# Nanobody design against a GIY-YIG nuclease family protein

The target is a GIY-YIG nuclease family protein from the Patescibacteria group.

Target sequence: MKYTVYVVRNRERNKIYIGYTSNLIKRLARHNKELPGKKSSFTSKMNGHWEVAYSEDHSTIEEAMAREKYLKSYRGRAFIKKIIGQ

Starting nanobody, numbered sequentially along the chain: EVQLVESGGGLVQAGGSLRLSCAASGFTFSEAILTWYRQAPGKEREWVAAIDSGGGTAYADSVKGRFTISRDNSKNTVYLQMNSLKPEDTAVYYCNVLVRKTRTIYLSYWGQGTQVTVSS

This is the structural model for those sequences.
Amino acid sequence: MKYTVYVVRNRERNKIYIGYTSNLIKRLARHNKELPGKKSSFTSKMNGHWEVAYSEDHSTIEEAMAREKYLKSYRGRAFIKKIIGQ
Amino acid sequence: EVQLVESGGGLVQAGGSLRLSCAASGFTFSEAILTWYRQAPGKEREWVAAIDSGGGTAYADSVKGRFTISRDNSKNTVYLQMNSLKPEDTAVYYCNVLVRKTRTIYLSYWGQGTQVTVSS
């Protein structure tokens, strides 16, 4: 099974979100979707302009979780900003 | 070098159809994840549809049932078939690709867009 660690970006609000998922395009749809009755993540409360700017594939959920944690750290976010041109 | 060239836009009356194409080069197309976005004048860019390497698809609620994303790996091309067009579909449509750069890392690239205008 493939697990994806991803970075989505809202260019107009200059915001990024880092997460992981087993189905990237469904997660992208959720980030961009306003669904009544679903308690939304941070990204679904903003206008739907989230794009995937970066991703990584991992073979286990443990690897994906560890990588997500690193990317959310100060050094990880600095790496992301550099590689996506922010 | 990654290159994306959108085409197929134009002027169409409400109720009509258009098929957008995004021809890609400079990467392994079959592994890529392809997405269509659009941006209407004075509005923020909006996600429209995505297709993954396995052919799985997802659509924005505003286009579901009217638009179909597809890919042809033999032509390195992703398509957006747009039926039952409405004036609110008027926008520049952008192709976005998530390209494999290493064994595990993917990066995002954008085309320059194609104009779709739907008159009432």

All structures and shifts in binding described here are computed predictions, not experimental observations.

## CDR2 and the helix around Ile25

A50I ranks lower than the parent, which is the starting nanobody. Ala50 in CDR2 rests against Ile25 on a target helix, and isoleucine keeps that contact without adding another. A branched side chain may be too bulky where a methyl group already reaches the target.

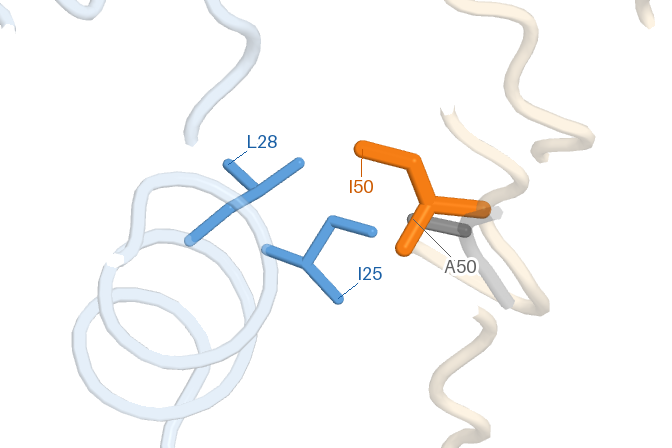
A50I beside target Ile25 and Leu28, with the old side chain in gray, the new one in orange and target residues in blue. Throughout, dashed lines are the polar contacts of just the one model drawn; the text counts only contacts that most of the models share.

A58S is predicted to be neutral, so the parent stays. Ala58, also in CDR2, leans on target Ile25, whereas serine hydrogen-bonds to that residue's backbone. The polar contact seems to be an even trade for the nonpolar one.

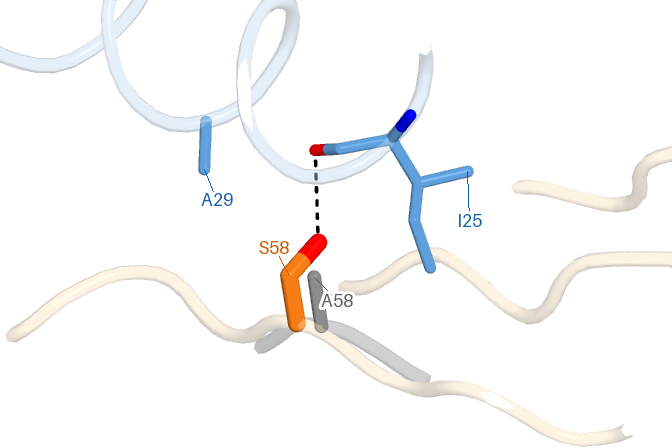
A58S with target Ile25 and Ala29.

The double mutant D52I, L98F ranks far lower. In the parent, Asp52 of CDR2 touches target Ile25 and Leu98 of CDR3 touches target Val52. The mutant cannot be placed reliably on the target, so its contacts are unknown, and neither change can be blamed alone.

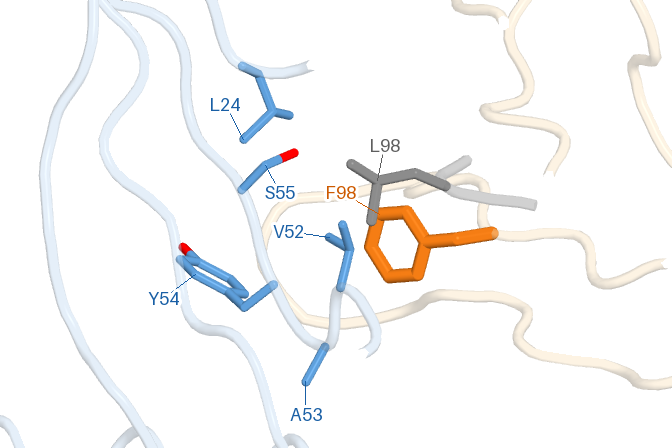
L98F with target Leu24 and Val52 through Ser55.

A50M is predicted to diminish binding. Methionine keeps alanine's contact with target Ile25 and extends to Leu28, while binder Thr104 gains a contact with target Asp57. Since two larger hydrophobic residues both fall behind alanine, position 50 probably has little room, whatever extra surface they touch.

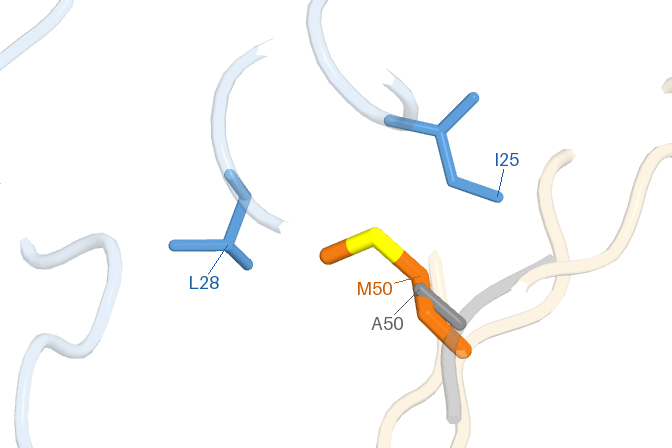
A50M with target Ile25 and Leu28.

## CDR3 along the target strand, and its neighbors

With T104E, predicted affinity is essentially unchanged, and the parent is retained. Threonine and glutamate make the same backbone-to-backbone hydrogen bond with target Asp57, which may explain why the swap is tolerated. Elsewhere, binder Trp110 gains a hydrogen bond to target Glu51, with no evident net benefit.

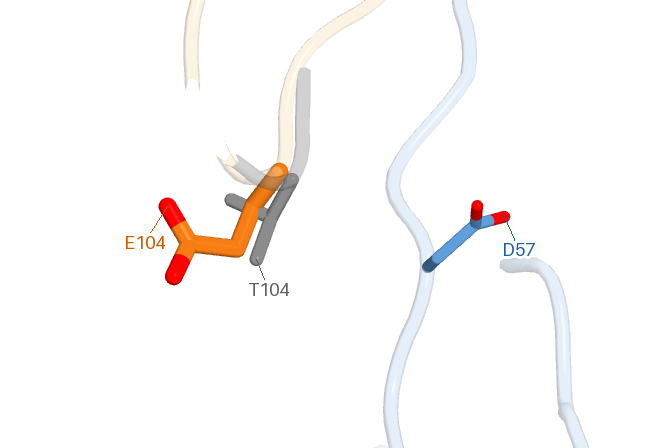
T104E with target Asp57.

Combining D52Y with N96L is predicted to be strongly deleterious. The parent's Asp52 lies against target Ile25, and its Asn96 in CDR3 only grazes target Val52. No dependable binding mode emerges for the mutant. This is another pair with a bulkier residue at binder position 52, but the partner change could equally be responsible.

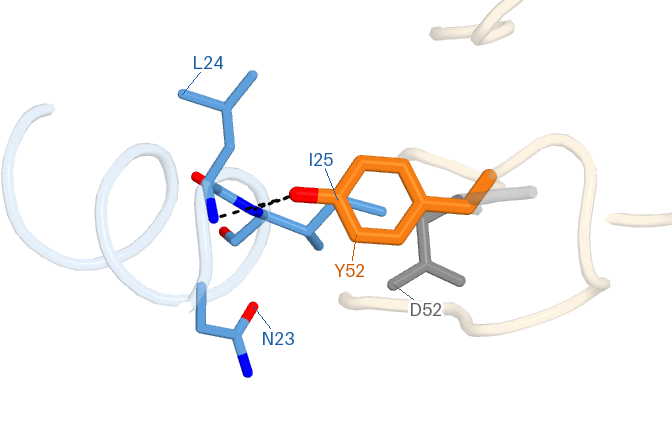
D52Y with target Asn23, Leu24 and Ile25.

L98T ranks lower. Threonine still touches target Val52, as leucine does, but CDR3 loses the hydrogen bonds from Thr104 and Tyr106 to target Asp57, along with Leu107's contact with target Tyr54. New contacts with target Ile83 and His49 do not compensate. The longer, nonpolar leucine may help seat the loop along the strand.

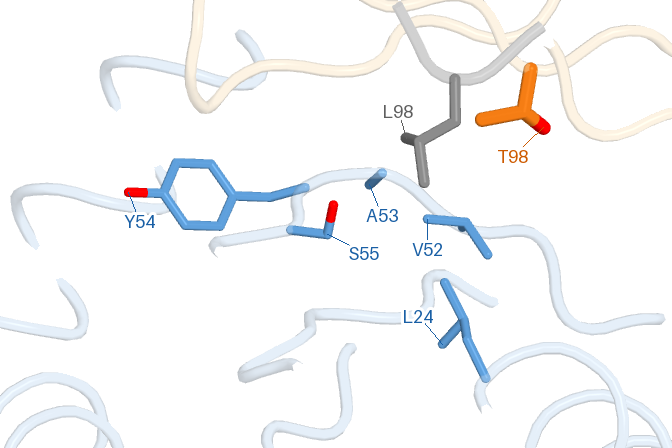
L98T with target Leu24 and Val52 through Ser55.

Predicted affinity is also lower for L98Q with Y106L. These changes replace the leucine on target Val52 and the tyrosine that hydrogen-bonds to target Ser55 and Asp57. The mutant's placement is uncertain, so its contacts offer no explanation. A polar residue at 98 could be costly, as L98T suggests, but it is not isolated here.

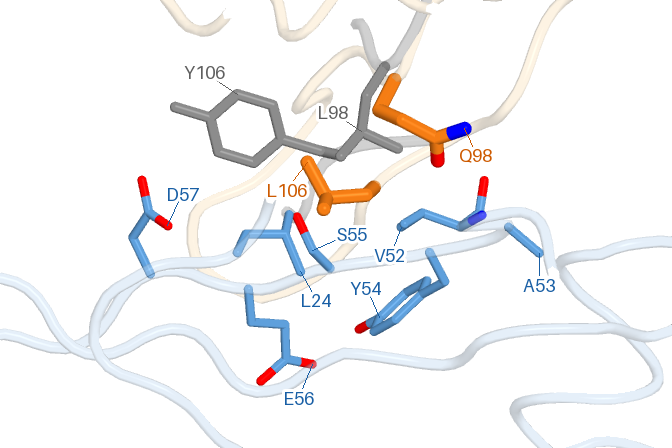
Y106L and L98Q, laid onto the parent's pose, with target Leu24 and Val52 through Asp57.

I33T together with R100K is predicted to boost binding, and this mutant becomes the parent. In CDR1, Ile33 brushes target Leu24 and Ile25, while threonine brushes only Ile25. Neither arginine nor lysine at CDR3 position 100 holds a steady target contact. Binder Trp110 gains a hydrogen bond to target Glu51, but that also appears in the neutral T104E, so the contacts leave the gain unexplained.

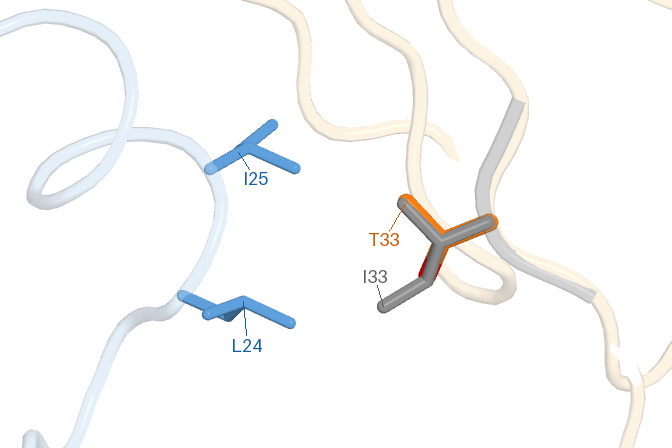
I33T with target Leu24 and Ile25.

The pair I105P, L107F ranks much lower than the new parent. Ile105 touches target Tyr54 and Glu56, but proline reaches only Tyr54. Phenylalanine keeps Leu107's contacts with target Tyr54 and Ile83. Binder Thr104 loses its backbone hydrogen bond to target Asp57, so proline may distort the strand pairing, though the aromatic ring could contribute too.

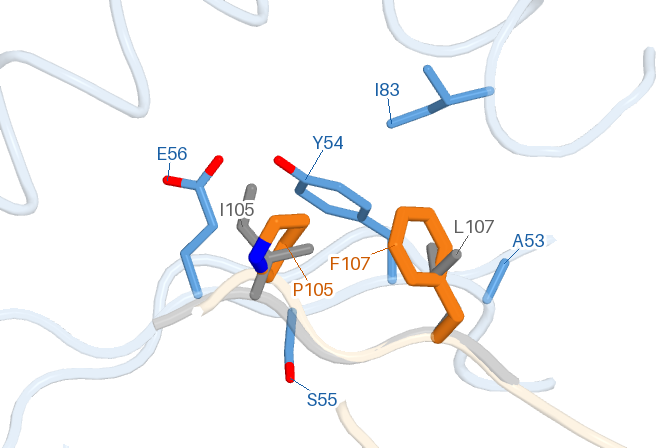
L107F and I105P with target Ala53 through Glu56 and Ile83.

T33I with L107W is predicted to diminish binding sharply. Restoring Ile33 brings back the faint contact with target Leu24. Tryptophan keeps Leu107's contact with target Ile83 but loses Tyr54, and binder Ile105 and Ser108 lose contacts with target Glu56 and Ala53. The large ring plausibly displaces CDR3, although the reversion may share the cost.

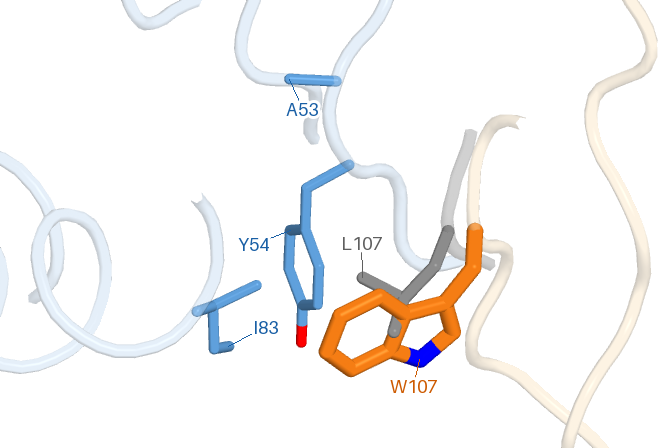
L107W with target Ala53, Tyr54 and Ile83.

I105L is predicted to be deleterious. Both isomers touch target Tyr54, but leucine trades the Glu56 contact for one with Ile83. Shape seems to matter more than hydrophobicity here, perhaps because beta-branched isoleucine favors an extended backbone.

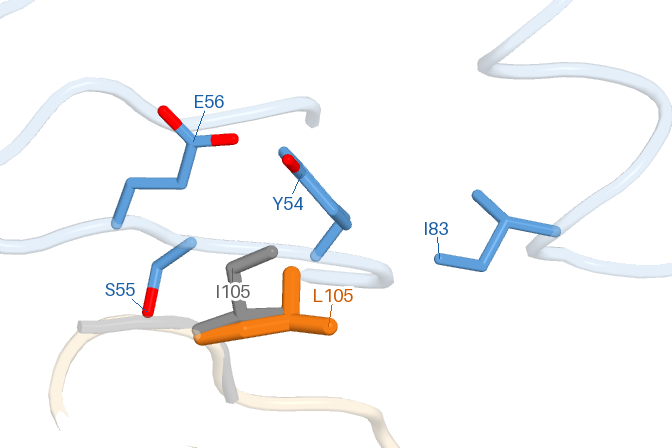
I105L with target Tyr54, Ser55, Glu56 and Ile83.

## The CDR3 backbone and the region around Asp57

Y106G ranks higher and is carried forward. Tyrosine lies against target Ser55 and Asp57 and hydrogen-bonds to Asp57. Glycine gives up those contacts, keeps the backbone pairing with Ser55 and adds another hydrogen bond to it. Binder Lys100 now forms a salt bridge with target Asp57, suggesting that removing the ring lets the lysine reach the carboxylate.

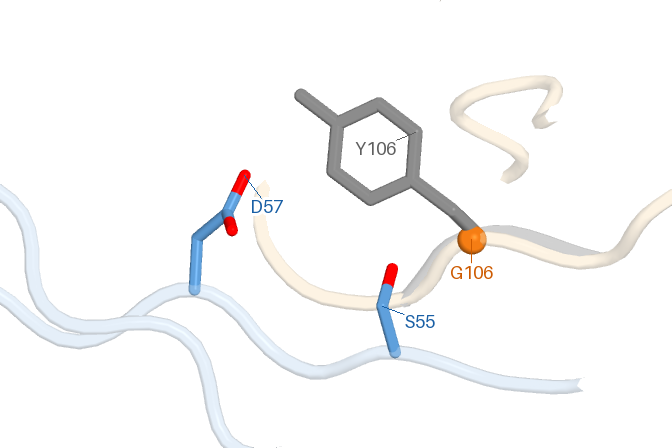
Y106G with target Ser55 and Asp57.

Predicted affinity is higher with S108P, which joins the parent. Ser108 hydrogen-bonds to the backbone of target Val52, whereas proline sits against both Val52 and Ala53. Its nonpolar ring appears to suit this small hydrophobic patch and may also stiffen the end of CDR3, outweighing the lost bond.

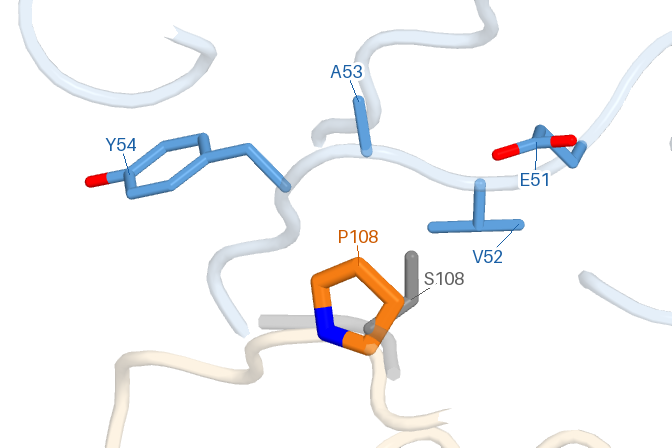
S108P with target Glu51 through Tyr54.

The mutant carrying T33E and D52S ranks lower. Glutamate touches target Ile25 more firmly than Thr33 does, and serine keeps Asp52's contact there. In the framework, Tyr37 and Arg45 lose contacts with target His49, and Trp47 with target Glu34, although Asp61 gains a salt bridge with target Lys33. A charge against hydrophobic Ile25 may be unfavorable, but the two changes are not separated.

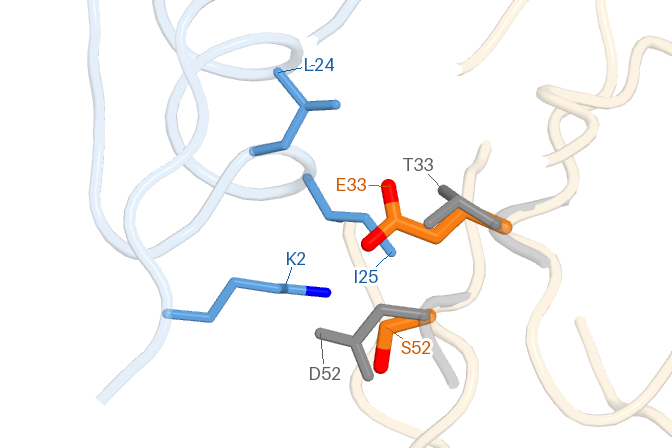
T33E and D52S with target Lys2, Leu24 and Ile25.

T104D plus P108Y is predicted to be highly deleterious. In the parent, Thr104 touches target Glu56 and pairs with Asp57, while Pro108 covers target Val52 and Ala53. The mutant has no trustworthy modelled position. Aspartate near two acids could be repelled, though T104E is tolerated in the starting design, and tyrosine could overfill the proline's site.

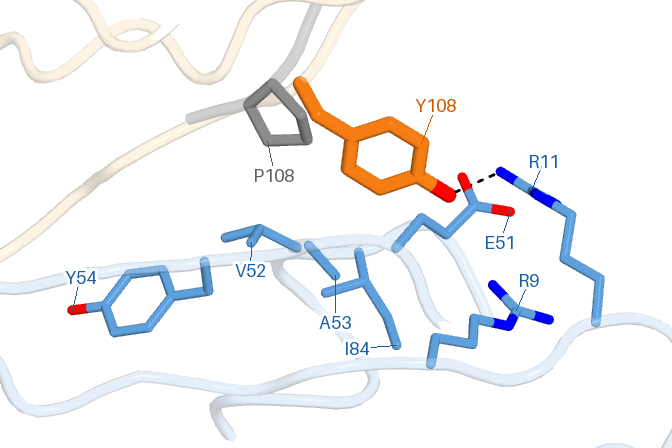
P108Y with target Arg9, Arg11, Glu51 through Tyr54 and Ile84.

For K100G with P108A, predicted affinity is far lower. Glycine removes the salt bridge to target Asp57. Alanine touches target Ala53 and forms a backbone hydrogen bond with it, but loses proline's contact with Val52. Binder Tyr37 and Arg45 also lose contacts with target His49. Either change could drive the drop, and the added bond does not offset it.

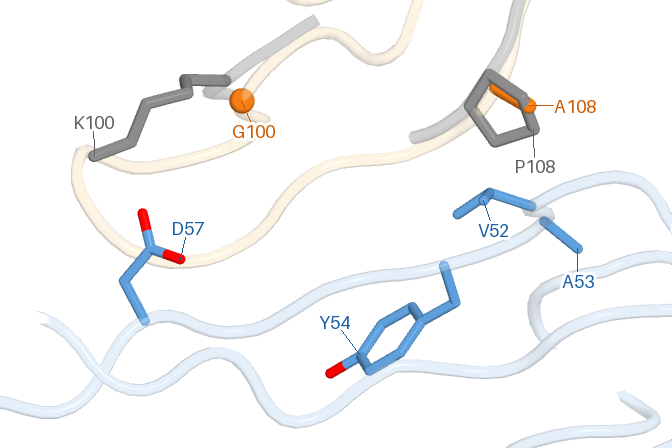
P108A and K100G with target Val52, Ala53, Tyr54 and Asp57.

T104N is predicted to diminish binding. Asparagine keeps the backbone pairing with target Asp57 and adds a further hydrogen bond and contact there, but gives up threonine's contact with Glu56. Framework contacts with target His49 and Glu34 also rearrange or disappear. The local gain may come at the expense of the wider fit.

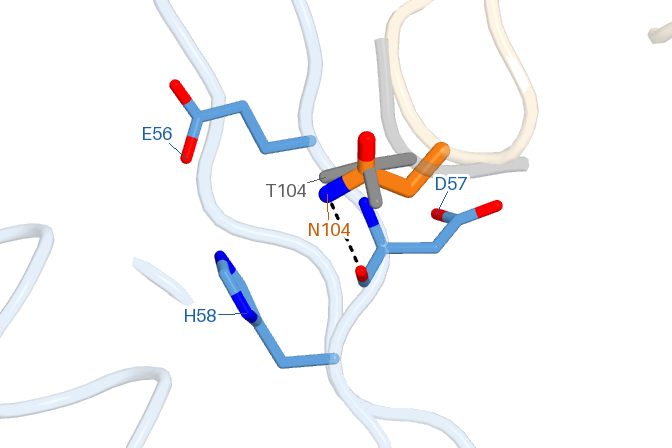
T104N with target Glu56, Asp57 and His58.

## The interface as a whole

The best design carries I33T, R100K, Y106G and S108P. It ranks far higher than the starting nanobody, and its interface is predicted with confidence.

Final sequence: EVQLVESGGGLVQAGGSLRLSCAASGFTFSEATLTWYRQAPGKEREWVAAIDSGGGTAYADSVKGRFTISRDNSKNTVYLQMNSLKPEDTAVYYCNVLVKKTRTIGLPYWGQGTQVTVSS

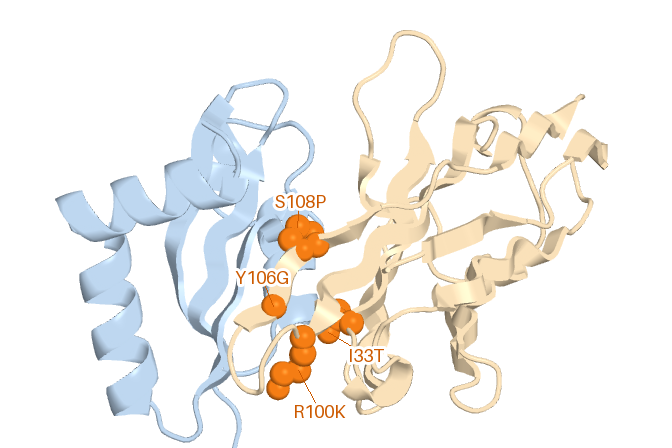
The final complex, with the target in pale blue, the binder in pale orange and side chains that differ from the start as orange spheres.

The predictions favor a CDR3 that runs along the target strand from Val52 to Asp57, held by backbone hydrogen bonds from binder Thr104 and Gly106. Nonpolar Leu98 and Pro108 cover target Val52, and beta-branched Ile105 rests on target Tyr54. Lys100 supplies a positive charge for target Asp57, apparently helped by the absence of a side chain at 106.

At the target helix, the predictions favor small Ala50 against Ile25, with alanine or serine acceptable at binder position 58. Asp52 and Thr33 are retained, though neither is tested alone. The unvaried framework also carries the interface: Trp47 lies on target Leu28, Ala29 and Asn32, Tyr37 and Trp110 meet target Glu51, and Glu44 forms a salt bridge with target Arg13.

The single changes argue against a larger residue at binder position 50, threonine at 98, asparagine at 104 and leucine at 105. Bulky residues at 52, aromatics at 107 or 108 and proline at 105 are suspect, but only on the evidence of double mutants. Overall, the predictions favor a close fit along the strand over added bulk or extra hydrogen bonds for their own sake.